The target is a single-stranded DNA-binding protein from Cutibacterium avidum: MSANPSNTVVITGRLARDPKVFGNGDGSATVRFTVMADRTYTDKRGVDSDAIPFKTYVASKEVYDKLWGRLHTGDLVTITGALKIDHYIRGGQDVYEPTVEPDRVKFLDSRKIVADRLAARVAAATTAAAAEAELETAV

The starting binder is a nanobody (VHH), numbered sequentially rather than by an antibody scheme: QVQLQESGGGLVQPGGSLRLSCAASGFTVSNKDMRWYRQAPGEEREFVAFIRSNGRITNYADSVKGRFTISRDNGKNTLYLQMNSLKPEDTAVYFCVADIGFDYQSWGQGTQVTVSS

In silico complex, binder last:
Amino acid sequence: MSANPSNTVVITGRLARDPKVFGNGDGSATVRFTVMADRTYTDKRGVDSDAIPFKTYVASKEVYDKLWGRLHTGDLVTITGALKIDHYIRGGQDVYEPTVEPDRVKFLDSRKIVADRLAARVAAATTAAAAEAELETAV
Amino acid sequence: QVQLQESGGGLVQPGGSLRLSCAASGFTVSNKDMRWYRQAPGEEREFVAFIRSNGRITNYADSVKGRFTISRDNGKNTLYLQMNSLKPEDTAVYFCVADIGFDYQSWGQGTQVTVSS
Repeated sequence: MSANPSNTVVITGRLARDPKVFGNGDGSATVRFTVMADRTYTDKRGVDSDAIPFKTYVASKEVYDKLWGRLHTGDLVTITGALKIDHYIRGGQDVYEPTVEPDRVKFLDSRKIVADRLAARVAAATTAAAAEAELETAV
Repeated sequence: QVQLQESGGGLVQPGGSLRLSCAASGFTVSNKDMRWYRQAPGEEREFVAFIRSNGRITNYADSVKGRFTISRDNGKNTLYLQMNSLKPEDTAVYFCVADIGFDYQSWGQGTQVTVSS
């Protein structure tokens, strides 16, 4: 998909959490995720990054597995896309909610770094599950 | 205020047809991804049909493909589900669903469809 020269956004940052996937029942889905983009400053409340919301429609499980399913918490990426504005009425007020529709994703971490991060998450989850099982049996 | 109101449900014989309508307010249907879901008593909600905001992409559950058609009328701000060749297993409450914002999905109250002889 070629970029629209009138509407292009480029964001570099780390995923705040694993993407949320809302399946349509037929292998297609809406995928949502947030990328934390560092600021050059820290504001008065201690905030030093911006949470950039991304949303895309994925036509099949194959497309999902090849790209969107590879995104995980902490992954460093550059995403090119377009700014979209969701407009709706809430509480009698117009709401204009920006999101980015991603077009291209470039992964900046090496495959080894990504694999190591995933392995650490699995190990931590396994340790937590073992600890919970011991607590339940110790009664 | 976002609202979705389904209508057009009712009792129909097997092989019959119904058209469900979903009148939307508080947003423009042509700007949102929209869906139909259904739920039979004691069952989980089941995906039925999807229409993308651009209107060119539609998807259907295997159980309804070829029999049901999702569409919309942007002038009336209304989503439709045309249901043909209805079967008893299509009996359910049908819900209109819209993806309004990043973390905001709206559901209608539903309309009952009953297919029996």

The site is a set of target strands and adjoining loops. At the start, the nanobody's N-terminus and CDR1 pair backbone to backbone with target I89, and CDR1 also reaches target N24, T30 and D86. CDR2 gathers around target Y57, while CDR3 spans target R32 and Y88. All structures and outcomes here are model predictions, untested by experiment.

## Trial 1: Q105D

Binder Q105, in CDR3, has no lasting contact with the target. The Q105D variant is predicted to perform better than the starting design and becomes the current lead.

D105 rests against target F22 and forms a salt bridge with target R32, which binder D103 gives up. Binder D99 gains a bridge to target K55, and binder F102 settles against target F33 and F54, though binder R52 loses its bridge to target E101. An added acid probably suits this basic patch.

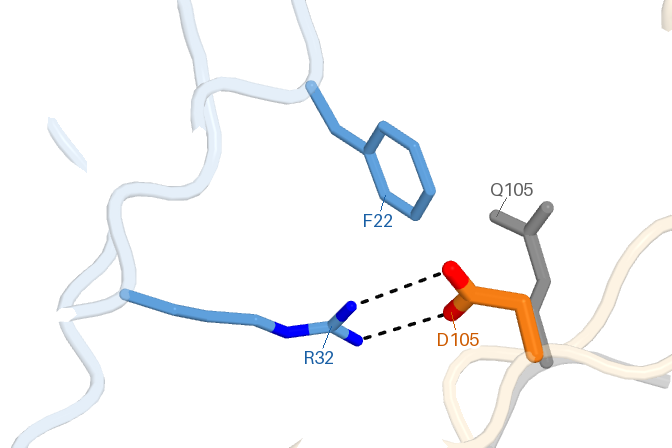
Q105D beside target F22 and R32, with the old side chain gray, the new one orange and target residues blue. Only one of the repeated predictions is pictured each time, with dashes for its possible hydrogen bonds; the text goes by what most predictions agree on, which may be fewer bonds.

## Trial 2: D99E

Binder D99, in CDR3, forms salt bridges with target R32 and K55. In the model, D99E seems to help, and it is carried forward.

E99 gives up target K55 but keeps R32, lies against F22 and T30, and hydrogen-bonds to T30. Binder R35 also gains a hydrogen bond to the target F22 backbone. The extra methylene likely lets the acid reach a new partner while staying paired with the arginine.

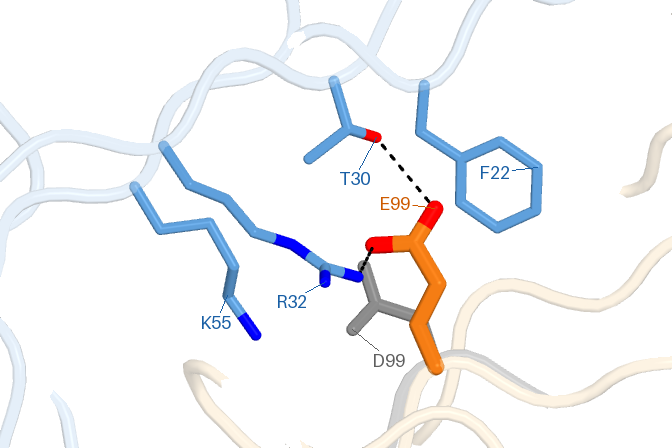
D99E with target F22, T30, R32 and K55.

## Trial 3: Y104P

Binder Y104, in CDR3, leans on target Y88 and R90. The predicted outcome of Y104P is a large loss of binding, so the current lead stands.

Proline holds no lasting contact, and a new backbone hydrogen bond from binder G101 to target D86 does not compensate. Losing the aromatic surface is a likely cause, and proline may also distort the loop.

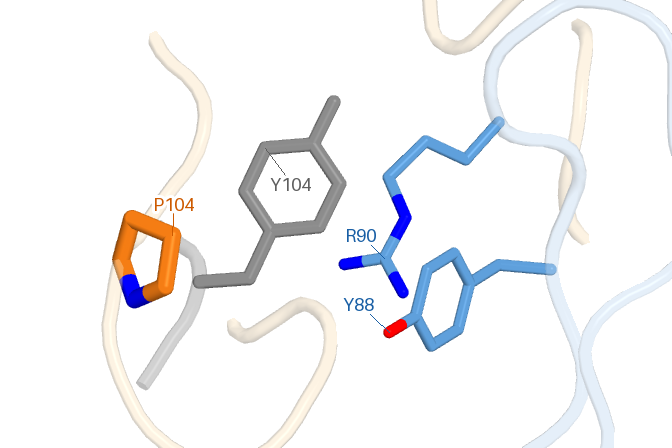
Y104P with target Y88 and R90.

## Trial 4: R35Q

Binder R35, in CDR1, lies against target F22 and hydrogen-bonds to its backbone and to target N24. Predicted binding with R35Q worsens sharply, and the mutation is dropped.

Q35 still touches F22 but makes neither bond. Binder D33 gains a hydrogen bond to target T30, while binder Q1, V2 and K32 lose contacts with target I89, Y88 and D86, respectively. Arginine's reach and multiple donors may help position the whole nanobody.

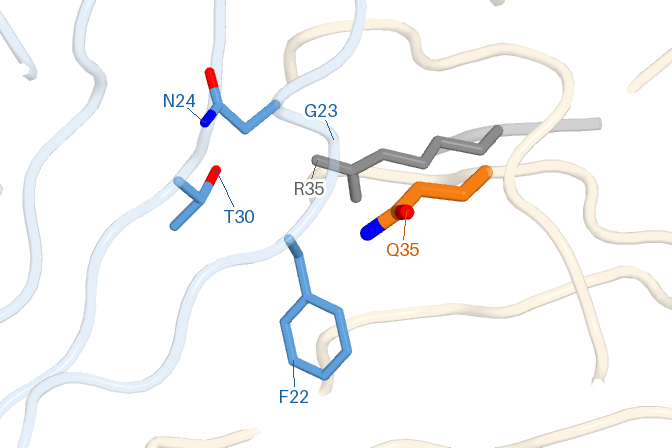
R35Q with target F22, G23, N24 and T30.

## Trial 5: E99H

Binder E99 touches target F22, hydrogen-bonds to T30 and pairs with R32. In the E99H variant, the computed bond with the target is much weaker than in the current lead, so glutamate stays.

H99 keeps only the F22 contact, and binder R35 and Y37 stop resting against that ring. Binder G101 gains a backbone hydrogen bond to target R32, but this is apparently a poor substitute for a negative charge.

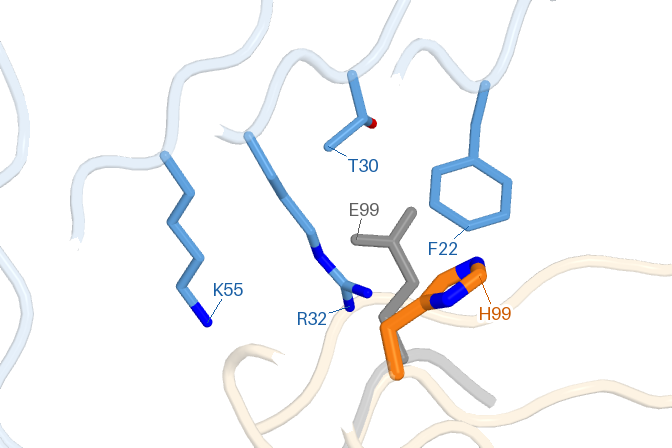
E99H with target F22, T30, R32 and K55.

## Trial 6: N59L

Binder N59, in CDR2, sits against target D26 and hydrogen-bonds to it. N59L is predicted to hurt binding and is not kept.

Leucine only grazes target D26, S28 and Y57. These side chains all offer polar groups, which an amide can probably use better than a hydrocarbon.

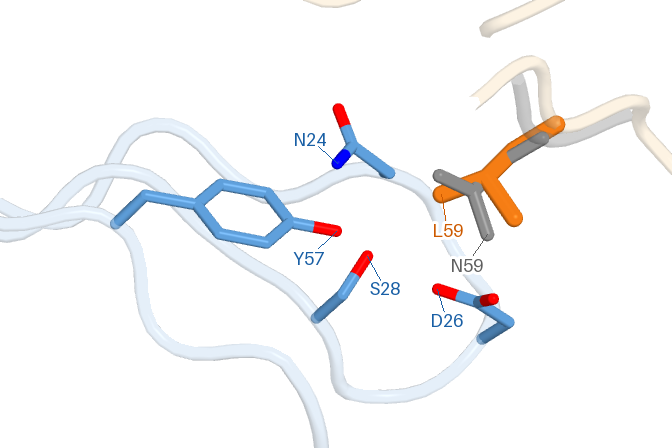
N59L with target N24, D26, S28 and Y57.

## Trial 7: I100K

Binder I100, in CDR3, rests against target Y88. The I100K variant is predicted to perform far worse than the current lead and is set aside.

The model cannot place this variant reliably, so its contacts are unknown. Plausibly, lysine sacrifices compact hydrophobic contact and brings positive charge near target R90.

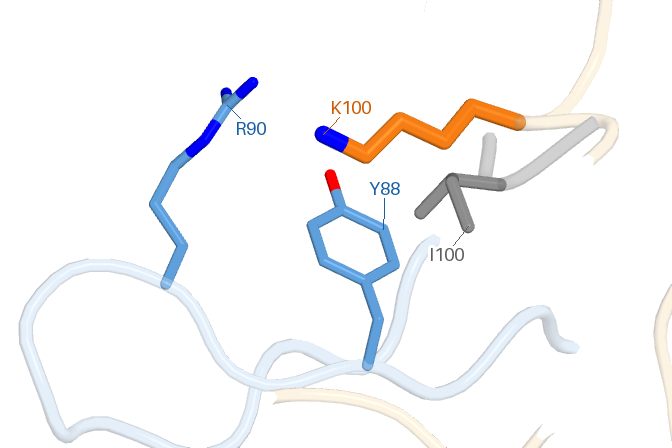
I100K, overlaid on the earlier design's pose, with target Y88 and R90.

## Trial 8: R52W

Binder R52, in CDR2, lies along target Y57. In the model, R52W seems to hurt badly, and it is discarded.

Tryptophan still meets target Y57, but binder Q1 loses its backbone bond to target I89, binder V2 leaves target Y88, and binder D103 loses a salt bridge to target K20. These distant losses suggest that the rigid, bulky ring shifts the nanobody.

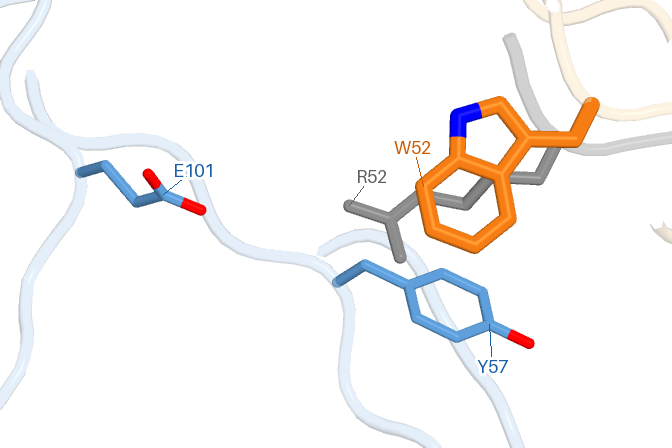
R52W with target Y57 and E101.

## Trial 9: D103E

Binder D103, in CDR3, forms a salt bridge with target K20. The predicted outcome of D103E is no real change in binding, and the current lead stays.

E103 merely brushes target R17 and K20. Since the bridge disappears without evident cost, it probably contributes little.

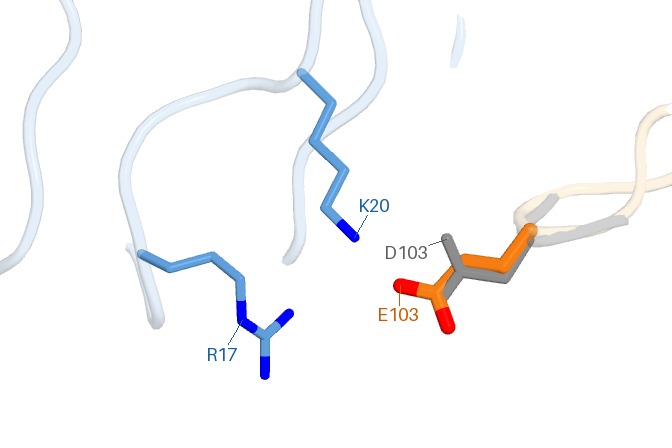
D103E with target R17 and K20.

## Trial 10: I57T

Binder I57, in CDR2, touches target Y57. Predicted binding with I57T holds, and the current lead keeps its isoleucine.

Threonine maintains the contact. Both residues branch at the beta carbon, and that shared shape may be enough here.

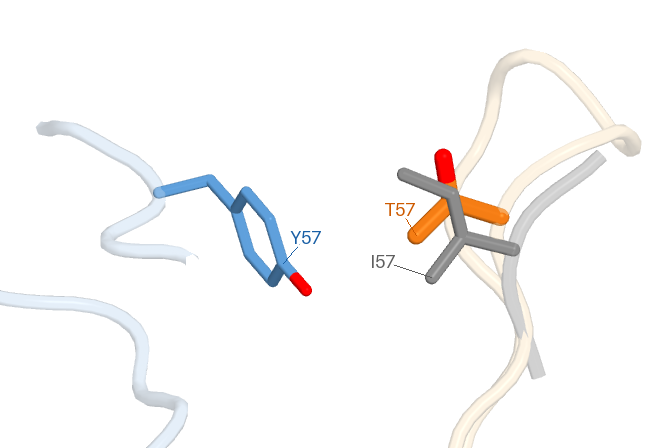
I57T with target Y57.

## Trial 11: R52V

Binder R52, still against target Y57, now becomes valine. In the R52V variant, the computed bond with the target is much weaker than in the current lead, so arginine remains.

No dependable binding arrangement emerges. Valine may be too short to cover the tyrosine. Together with the tryptophan result, this hints at a need for both reach and flexibility.

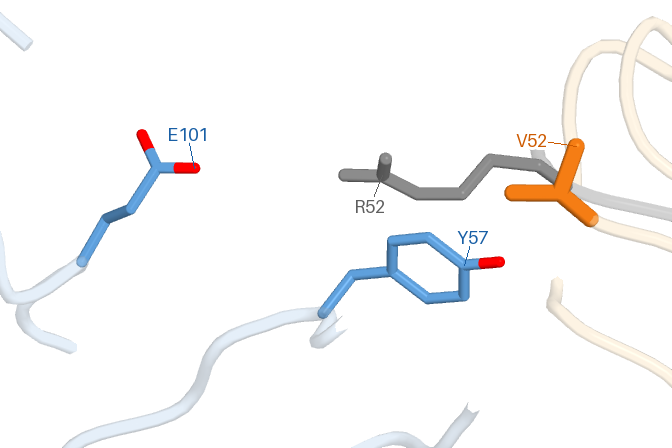
R52V with target Y57 and E101.

## Trial 12: R52L, G101S, D103N

Binder R52 lies along target Y57. In CDR3, binder G101 only skims target R32, D86, Y88 and E97, and binder D103 pairs with target K20. Together, R52L, G101S and D103N are predicted to help binding, and all three enter the current lead.

L52 keeps the tyrosine contact, S101 nestles against target D86 and hydrogen-bonds to target E97, and N103 has no lasting partner. Binder F50 gains contact with target T30. Meanwhile, binder Y37 and E99 leave target F22, and binder F102 loses its backbone bond to target E97. A small hydroxyl plausibly suits the acidic pair, and leucine may offer reach without a ring's bulk, but no single mutation can be credited.

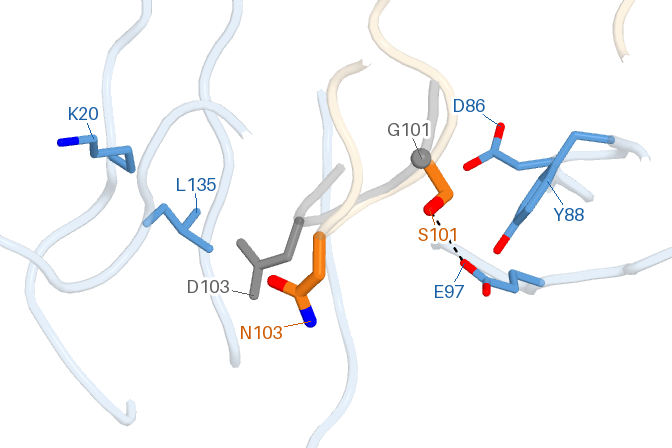
G101S and D103N with target K20, D86, Y88, E97 and L135.

## Trial 13: N59L

In the current lead, binder N59 touches target N24 and hydrogen-bonds to target D26, S28 and Y57. Here the N59L variant is predicted to perform far worse, and it is not kept.

Leucine retains only contact with target Y57, and binder F50 loses target T30. The penalty exceeds that in trial 6, perhaps because the asparagine now supports a richer hydrogen-bond network.

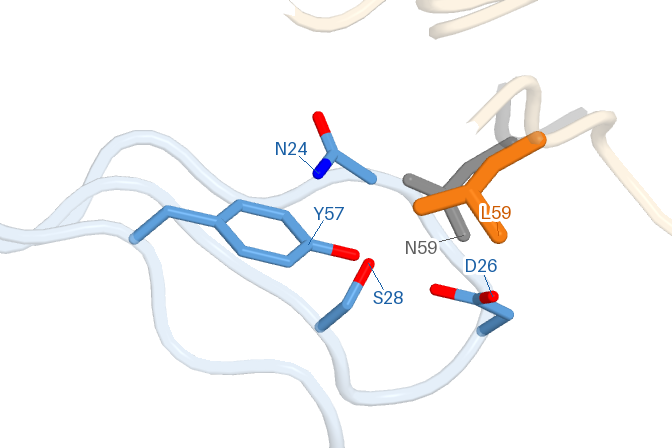
N59L with target N24, D26, S28 and Y57.

## Trial 14: F50W

Binder F50, in CDR2, fits against target N24, T30 and Y57. In the model, F50W seems to hurt severely, so phenylalanine stays.

Tryptophan keeps those contacts and adds target A29, yet binder K32 loses its salt bridge to target D86. The larger ring may improve local coverage at the expense of fit elsewhere.

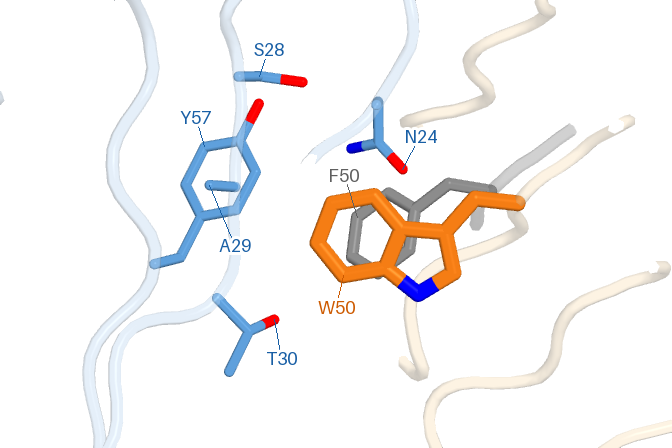
F50W with target N24, S28, A29, T30 and Y57.

## Trial 15: G26S

Binder G26, in CDR1, makes a backbone hydrogen bond with target I89. The predicted outcome of G26S is a large loss of binding, and it is dropped.

Serine keeps that bond and presses against I89, but binder Q1 and V2 lose their own backbone bonds to it, and binder F50 leaves target T30. Even a small side chain may crowd this close backbone pairing.

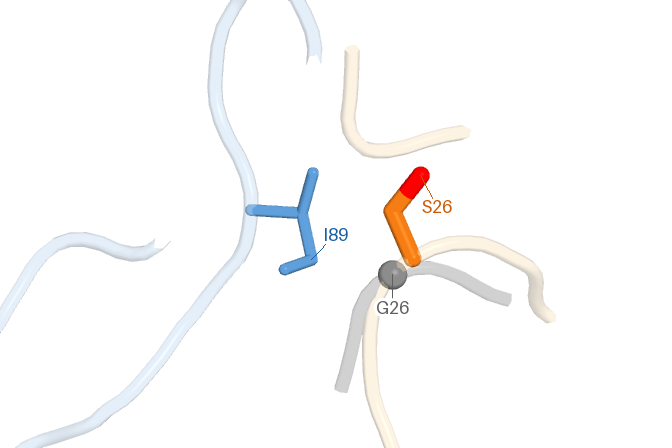
G26S with target I89.

## Trial 16: F50L, E99Y, S101R

Binder F50 touches target N24, T30 and Y57, binder E99 engages target T30 and R32, and binder S101 meets target D86 and E97. Predicted binding with F50L, E99Y and S101R worsens greatly, and none is kept.

The model finds no trustworthy placement. Removing the acid at binder position 99 is a suspect, given E99H, but the smaller leucine or the long arginine could also be responsible.

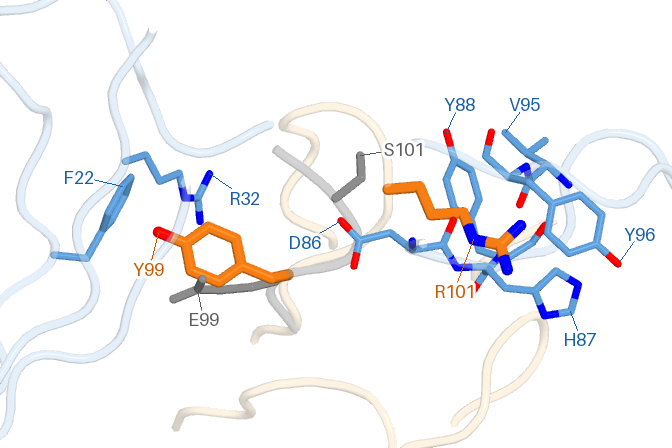
E99Y and S101R, overlaid on the earlier design's pose, with target F22, R32, D86, Y88 and nearby residues.

## Trial 17: T28S, L52Y, I57T

Binder T28, in CDR1, has no lasting target contact, while binder L52 and I57 both touch target Y57. With T28S, L52Y and I57T, the computed bond with the target is much weaker than in the current lead, which stands.

Binder S28 stays unengaged, and binder Y52 and T57 both contact target Y57. Binder Y52 adds a hydrogen bond to target E101, and binder F27 meets target Y88. However, binder F50 loses target N24 and T30, and binder R35 loses its bond to the target F22 backbone. Since I57T was neutral earlier and R52W was costly, the ring at binder position 52 is the likeliest cause, though it is not isolated.

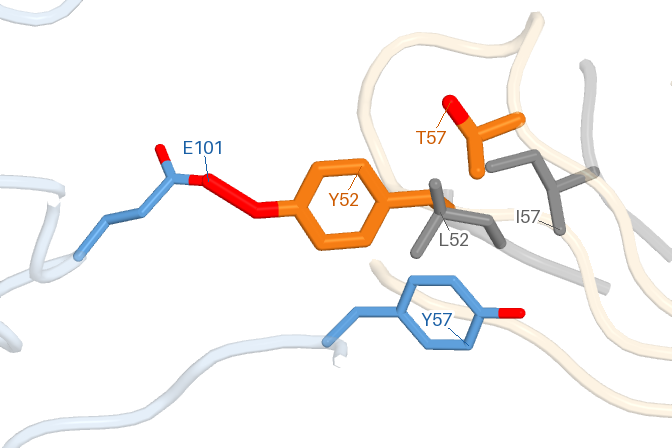
L52Y and I57T with target Y57 and E101.

## Trial 18: D105E

Binder D105 forms a salt bridge with target R32. D105E is predicted to hurt binding greatly, so aspartate stays.

Glutamate keeps the bridge, and the only contact lost is between binder F50 and target T30. The contacts do not explain so large a drop.

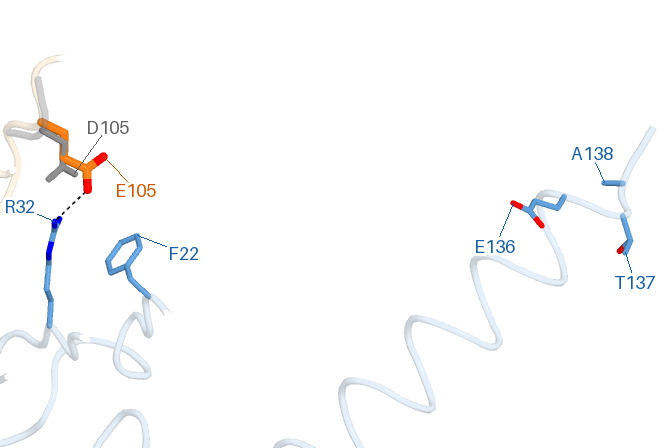
D105E with target F22, R32, E136, T137 and A138.

## The resulting design

The best design overall comes from trial 12. It carries R52L, D99E, G101S, D103N and Q105D, and is predicted to bind far better than the start, with a confidently modelled interface.

Its sequence is: QVQLQESGGGLVQPGGSLRLSCAASGFTVSNKDMRWYRQAPGEEREFVAFILSNGRITNYADSVKGRFTISRDNGKNTLYLQMNSLKPEDTAVYFCVAEISFNYDSWGQGTQVTVSS

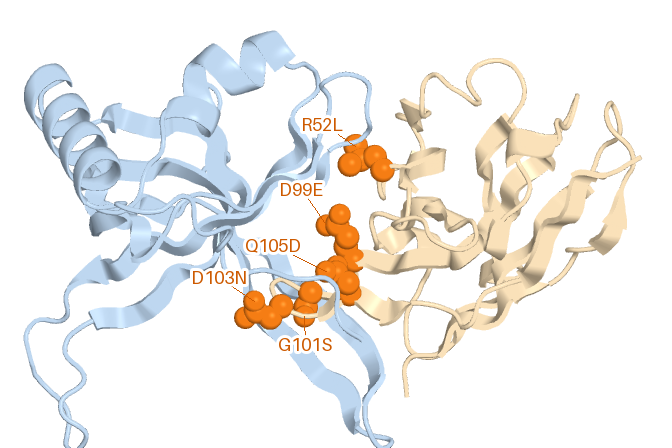
The whole final complex, with the target pale blue, the binder pale orange and side chains that differ from the start as orange spheres.

## What the target wants

The predictions favor acids facing target R32, with length chosen separately at each position: glutamate at binder 99 and aspartate at binder 105. Binder F102 also sits here, against target R32, F33, P53 and F54, though it was never varied.

Along target D86 to I89, they favor binder I100 and Y104 against the Y88 ring, and glycine at binder 26 beside the backbone pairing. Serine at binder 101 fits between target D86 and E97, although its own contribution is unproven.

Around target F22 to T30, the models prefer the hydrogen bonds of binder R35 and N59, with phenylalanine at binder 50. Against target Y57, leucine or arginine is accommodated at binder 52, and isoleucine or threonine at binder 57. Binder 103 appears tolerant of similar polar residues.

The predictions argue against larger rings at binder 50, rings or valine at 52, loss of the acid at 99, leucine at 59, lysine at 100 and proline at 104. Several variants add a local contact yet fare worse, so each mutation is best judged across the whole interface.